Side-chain changes in a nanobody designed against pyridoxal phosphate homeostasis protein

The starting design was a 114-residue nanobody (VHH) modelled against a loop-rich surface of pyridoxal phosphate homeostasis protein from Silvanigrellales. All structures and binding effects described here are model predictions, and experiments might show something different. Residues are numbered sequentially along each chain, without an antibody numbering scheme.

Target sequence: MSNEIEKNINNIKNKISFATQKYNRNPNEIELIVVSKFQSAEKVQSAYQAGVRHFGENYIQEWKEKISTLSHYFPEIKWHIIGNVQSNKTKYINSHIHCLQSMDKISLAKEIEKKAPLDSKLNVLVQLQIDKNDINKSGVTFEEAKQLCEFIAKSNKMQLQGFMGIGPLEIKDNQRRELYSHFVQESHKLWKEFSLNLNKTPVISLGMSSDFEIALECGSTMLRIGTAIFGERKKDVR

Starting design: QVQLVESGGGLVQVGGSLRLSCVVSGSVIEPYYMGWYRQAPGKRREMVADIDSKDDTDYAGSVKGRFTISRDNAKKTSYLQMNNVKPEDTGVYYCRLDDDGDYWGQGTQVTVSS

Computed backbone of the complex, before any changes:
Amino acid sequence: MSNEIEKNINNIKNKISFATQKYNRNPNEIELIVVSKFQSAEKVQSAYQAGVRHFGENYIQEWKEKISTLSHYFPEIKWHIIGNVQSNKTKYINSHIHCLQSMDKISLAKEIEKKAPLDSKLNVLVQLQIDKNDINKSGVTFEEAKQLCEFIAKSNKMQLQGFMGIGPLEIKDNQRRELYSHFVQESHKLWKEFSLNLNKTPVISLGMSSDFEIALECGSTMLRIGTAIFGERKKDVR
Amino acid sequence: QVQLVESGGGLVQVGGSLRLSCVVSGSVIEPYYMGWYRQAPGKRREMVADIDSKDDTDYAGSVKGRFTISRDNAKKTSYLQMNNVKPEDTGVYYCRLDDDGDYWGQGTQVTVSS
């Protein structure tokens, strides 16, 4: 079980390393986020033992339950929240979160500023809409992002670290390059306007198992890889 | 081959009530999330209500106190009870399920008339 997770992690890291060489990227700028939604604390531990330090969780209540068993034994874990955060769950946003990547509305930012029990500023990525025609239409537009970035820049509890995007599932590679290049361009424009430290480059969280090579080609610095690492979840046979 | 089928939409008068259902067919892997979203003409799809794997619920501010989400795991069905409806509740309502796949229904139209 743990050997299979380690094998899968090594395979993904090798593919990332090959793509970074192919596209002349600095490997030190690329971070792998292992997506652990619906996975047990034991499987997270196995990935940690295989060298993973960055984990992504979609649902904040699930994440909170996992940290109750993991935080004392594995303090080096960098937790990312990468899915929708329900308004009534901002009380669970605490200093165990390394980064909230799914900031996509001003009302959530205001609720965090008001209620989140944070000891230091929370790292935040603003989620930008990549494809206007995607039926799911996640993220803010470029214009909406300006207001959101401005609020975060003035926040006592949050700091802007970059941008996140989720691409459409099935499009041709040339369309994907266009969308991803545009997303990266918009991200850098917002960074230039709203970053408090222009000597630092933004985190660009873009790319998943099926498209990370194009994401790297277009300038991604952070990849979100899930089931390819943990395998399929077993159906309950009750 | 998970499929979500919404039903219960239609015409309802301002101040009236309507109950939407979303039936899930196929095999679902627990734990999972279910949500209801809506899209008015010319607007983005917005979250209306959701229910997480622990049955905790959340609501958009515009519907809080008027709408209630629930589910019946034995029937693989989610419900959205819409009370005291307003004209701005008009739109297509979509059901969503996340169990490692991200599934959406095709939607059911709700039209609120004065």

All three binding loops (CDRs) met the target. Binder P31, Y33 and D98 rested against target F38, the last two also touched target Y59, and D98 formed a salt bridge with target K37. Binder S27, I29, E30 and D100 lay along the basic target segment from R233 to K235. In CDR2, K54 paired with target E65 and D58 touched target Q86, while framework residues R44, R45 and W104 reached target I135, N136, G139 and E144. Each trial altered the working design, the best one found up to that point.

Trial 1. G101R, in CDR3, was predicted to be beneficial. Neither the glycine nor the arginine held a steady contact with the target, and binder S27 lost its contact with target K235, so the contacts did not explain the gain. R101 entered the working design.

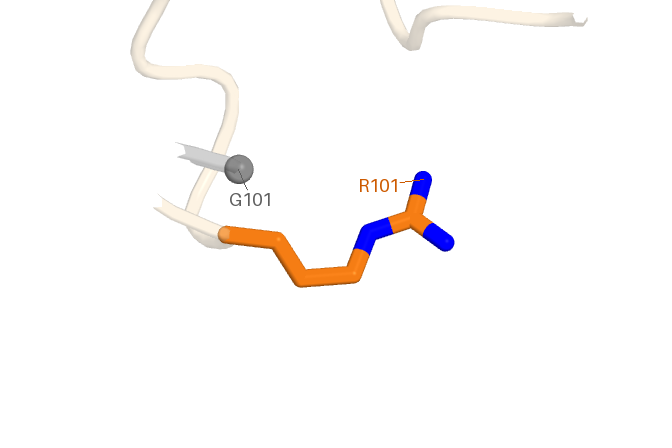
G101R, with the old residue in gray and the new in orange; target residues, blue in the close-ups, were too distant to be drawn here. These views use one predicted model apiece and draw its polar contacts as dashes; the text goes by what most predictions agree on, which may be fewer bonds.

Trial 2. Y33K, in CDR1, was predicted to destabilize the complex severely. The tyrosine had lain against target F38 and Y59, and with lysine the binder could not be placed with confidence. A flexible, charged chain was probably a poor substitute for a ring beside two aromatic residues. Y33 was retained.

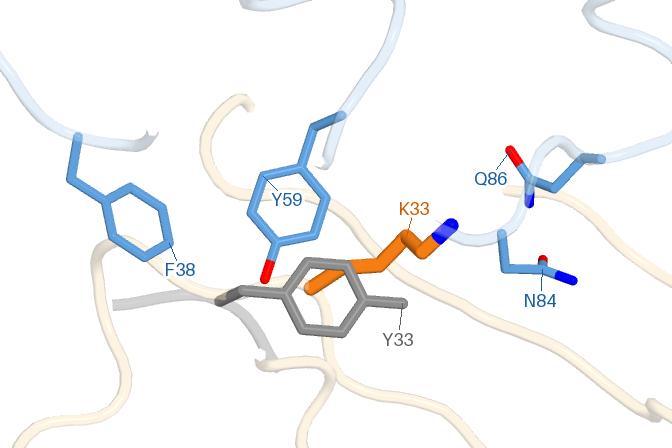
Y33K with target F38, Y59, N84 and Q86.

Trial 3. The CDR1 change E30D was expected to reduce affinity. E30 had hydrogen-bonded through its backbone to target R233, whereas D30 made no lasting contact. The binder shifted, gaining contacts from D50 to target Q86 and from D52 to target K89, but losing others, including the backbone bond from D99 to target R233. The shorter side chain may have acted indirectly, by altering how the loop sat. The change was dropped.

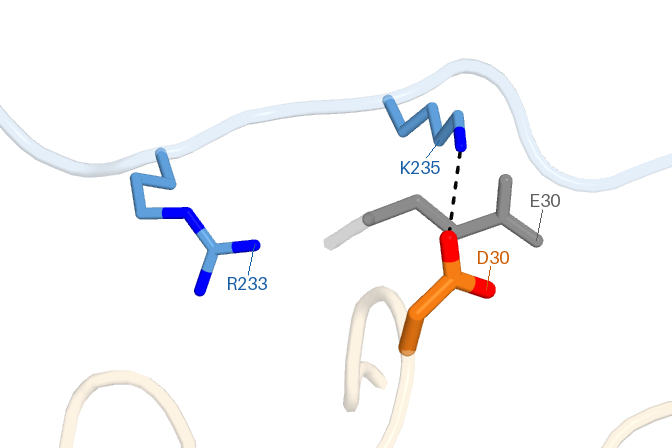
E30D with target R233 and K235.

Trial 4. S53D, in CDR2, was predicted to be neutral. The serine had touched target F38; the aspartate instead met target Y59 and hydrogen-bonded to the backbone of target E62. In the shifted pose, binder Y32 lay against target F38 and Y59, while I29, E30 and P31 lost contacts with target R233 and K234. Gains and losses appeared to cancel, and S53 stayed.

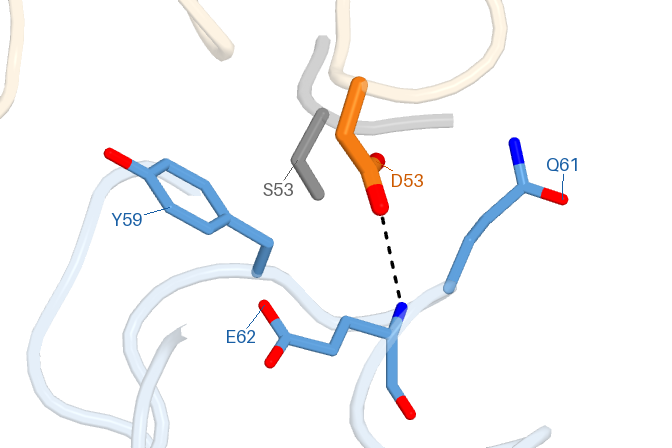
S53D with target Y59, Q61 and E62, the old binder superimposed on the new pose.

Trial 5. With I29Y, D52M and D99Y, one in each CDR, the nanobody was predicted to bind better. I29 had touched target R233 and K234; Y29 lay along K234 and K235, with a backbone hydrogen bond to R233. D52 had only grazed target Q61 and E62, whereas M52 reached the rings of target F38 and Y59. Y99 rested against target R233, replacing the backbone bond made by D99. Elsewhere, binder R101 gained contact with target L169 and D100 lost its salt bridge to target R233. Methionine suits aromatic surfaces, and tyrosine can lie along long basic side chains, so improved packing was a plausible cause, though no single change could be credited. All three were carried forward.

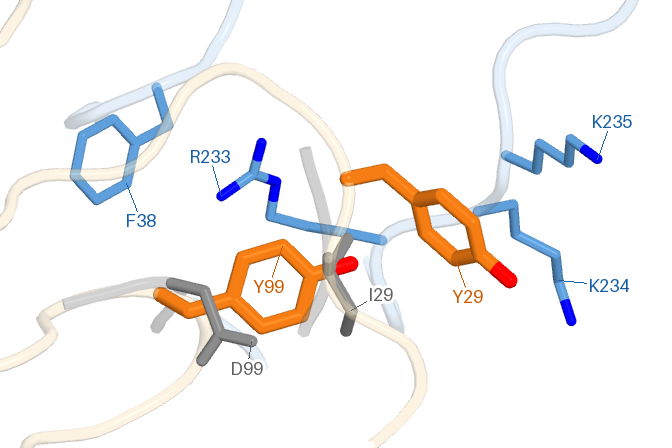
I29Y and D99Y with target F38, R233, K234 and K235.

Trial 6. D58T, in CDR2, was predicted to be deleterious. In the working design, D58 formed a salt bridge with target K89. Threonine still touched that lysine, and also target Q86, but had no charge to pair with it, which probably accounted for part of the loss. Contacts from binder E30 to target R233 and from M52 to target Y59 also disappeared. D58 was kept.

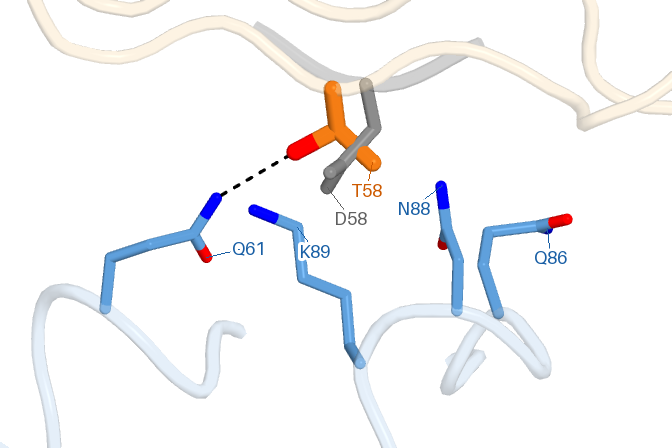
D58T with target Q61, Q86, N88 and K89.

Trial 7. Combining Y32P, Y59I and D98S, again one per CDR, was expected to reduce affinity sharply. No reliable pose emerged. Binder Y32 had only brushed target F38, and binder Y59 had been similarly marginal at target Q86 and N88. D98, however, had touched target F38, paired with target K37 and hydrogen-bonded to target Y59. Losing its carboxylate was the likeliest cause, although this trial could not separate the changes. The set was rejected.

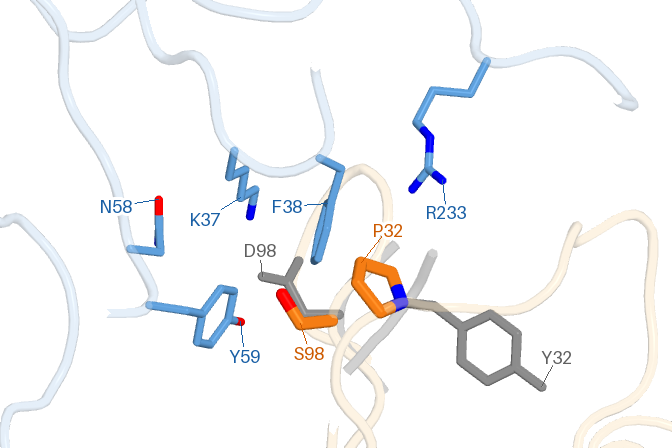
D98S and Y32P with target K37, F38, Y59 and R233, the variant superimposed on the earlier pose.

Trial 8. A variant carrying D98W, R101F and D102K in CDR3 was predicted to bind far worse. Its position on the target was uncertain. The changes removed the salt bridges from D98 to target K37 and from R101 to target E170, and reversed the charge of D102, which had lightly touched target L169. Aromatic rings could replace neither charge pair, but the share of each change remained unknown. None was kept.

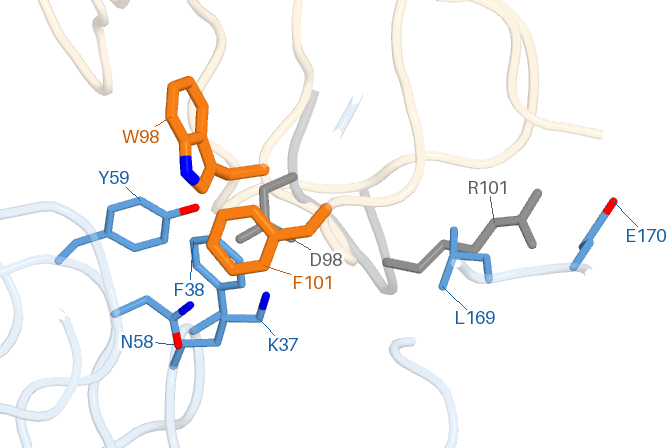
D98W and R101F with target K37, F38, Y59, L169 and E170, the variant superimposed on the earlier pose.

Trial 9. Y32P alone, in CDR1, was predicted to stabilize the complex. Where tyrosine had only skimmed target F38, proline sat against both F38 and R233. Binder Y29 and P31 lost their backbone bonds to target R233, but R44, M52 and Y59 of the binder gained contacts with target D104, E62 and N88, respectively. The compact, rigid ring may have seated the loop more favorably. This suggested that the loss in trial 7 arose from the other changes or from the combination. P32 joined the working design.

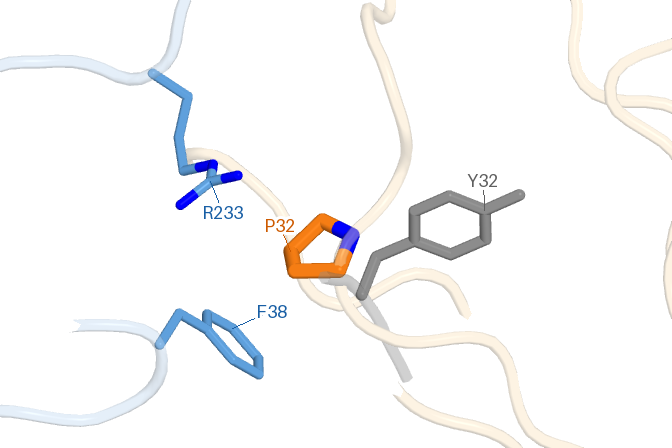
Y32P with target F38 and R233.

Trial 10. The CDR3 change D98E was predicted to be deleterious. Glutamate kept every contact of the aspartate with target K37, F38 and Y59, so the local contacts did not explain the result. Binder D102, however, lost a salt bridge to target K137, suggesting that the extra methylene disturbed the loop. The working design kept D98.

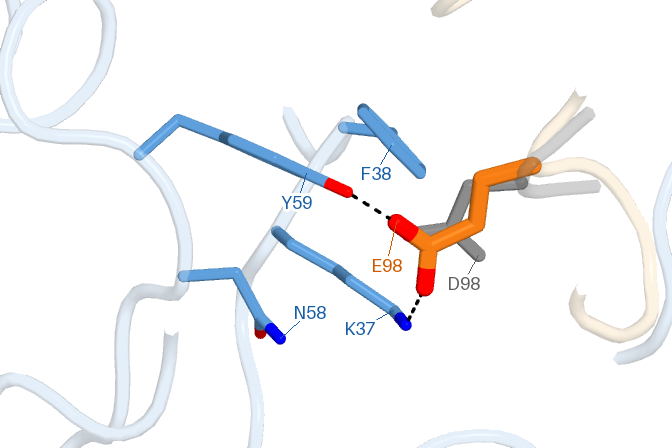
D98E with target K37, F38 and Y59.

Trial 11. D98M was expected to reduce affinity greatly. Methionine could not reproduce the salt bridge to target K37 and was a poor hydrogen-bond partner for target Y59, and no dependable pose was found. Together with the milder loss for glutamate, this implied that negative charge mattered most here and length second. The change was discarded.

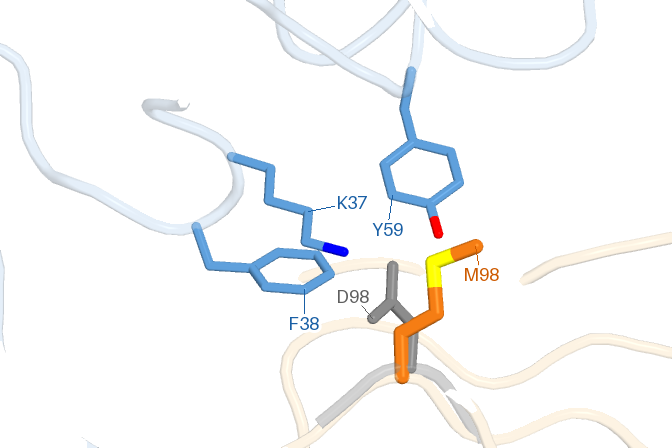
D98M with target K37, F38 and Y59, the variant superimposed on the earlier pose.

Trial 12. For S27K, in CDR1, the predicted effect was neutral. Serine had made only glancing contact with target K235, and lysine formed no persistent contact, consistent with a position at the edge of the interface. S27 remained.

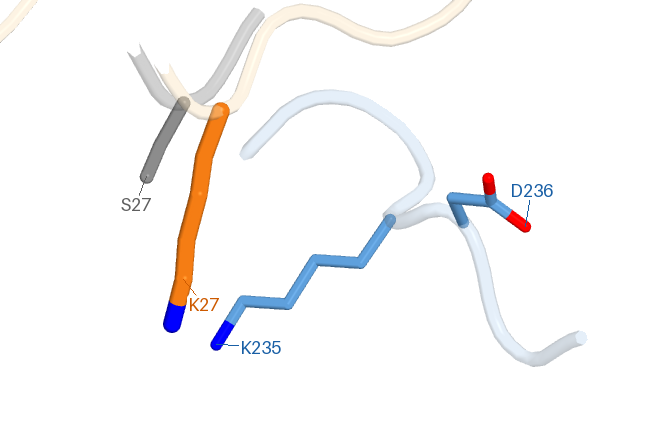
S27K with target K235 and D236.

Trial 13. With Y33P in CDR1, the nanobody was predicted to bind much worse. The ring that had met target F38 and Y59 was gone, and the pose became uncertain. Proline probably lacked the reach of tyrosine and may also have strained the backbone. It was not adopted.

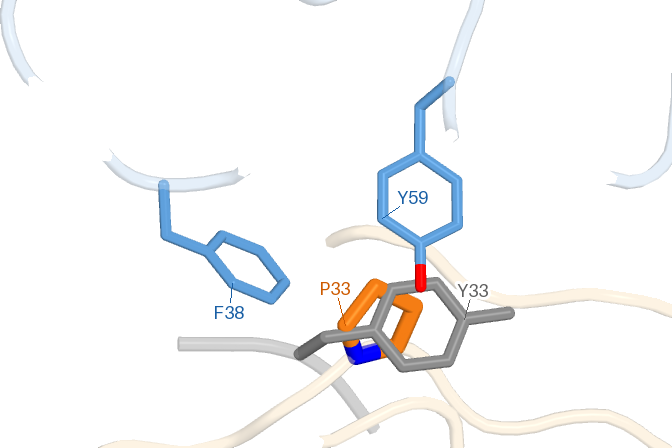
Y33P with target F38 and Y59.

Trial 14. Y33G was predicted to destabilize the complex strongly. Glycine offered no side chain to target F38 and Y59, and the binder had no well-defined placement. Since lysine, proline and glycine all gave large losses, the missing tyrosine ring was the simplest shared explanation. Y33 stayed.

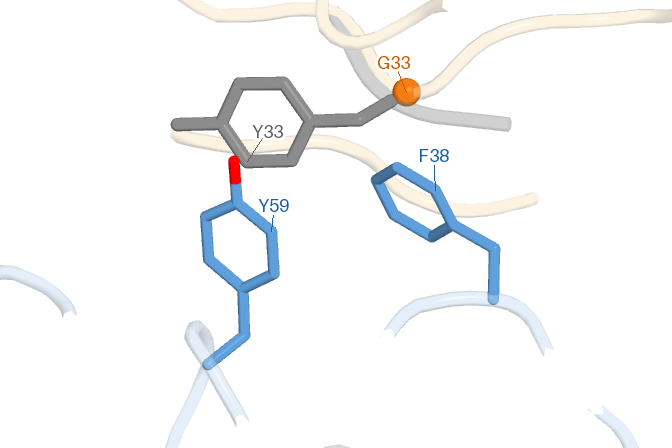
Y33G with target F38 and Y59, the variant superimposed on the earlier pose.

The best design overall came from trial 9 and carried I29Y, Y32P, D52M, D99Y and G101R. It was predicted to bind far better than the starting design, with a confidently modelled interface.

Final design: QVQLVESGGGLVQVGGSLRLSCVVSGSVYEPPYMGWYRQAPGKRREMVADIMSKDDTDYAGSVKGRFTISRDNAKKTSYLQMNNVKPEDTGVYYCRLDYDRDYWGQGTQVTVSS

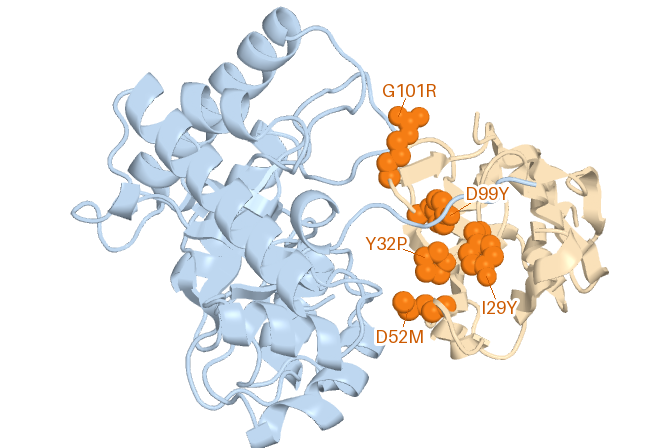
The final complex, with the target in pale blue, the binder in pale orange and the changed side chains as orange spheres.

The predictions favored a binder centered on target F38 and Y59, with tyrosine at binder position 33 against both rings and aspartate at 98 paired with target K37. Proline was preferred to tyrosine at 32, beside target F38 and R233. Methionine at 52 and tyrosines at 29 and 99 were favored as a group, adding packing on the aromatic pair and the basic segment. Around this center, the predictions preferred aspartate at 58, facing target K89, and glutamate over aspartate at 30. The final model also paired binder R101 with target E170 and D102 with target K137, although it left binder D56 near the like-charged target E65. The changes tried at 27 and 53 made little difference. The predictions argued most strongly against removing the ring at 33 or the charge at 98, and less strongly against lengthening the acid at 98 or neutralizing 58.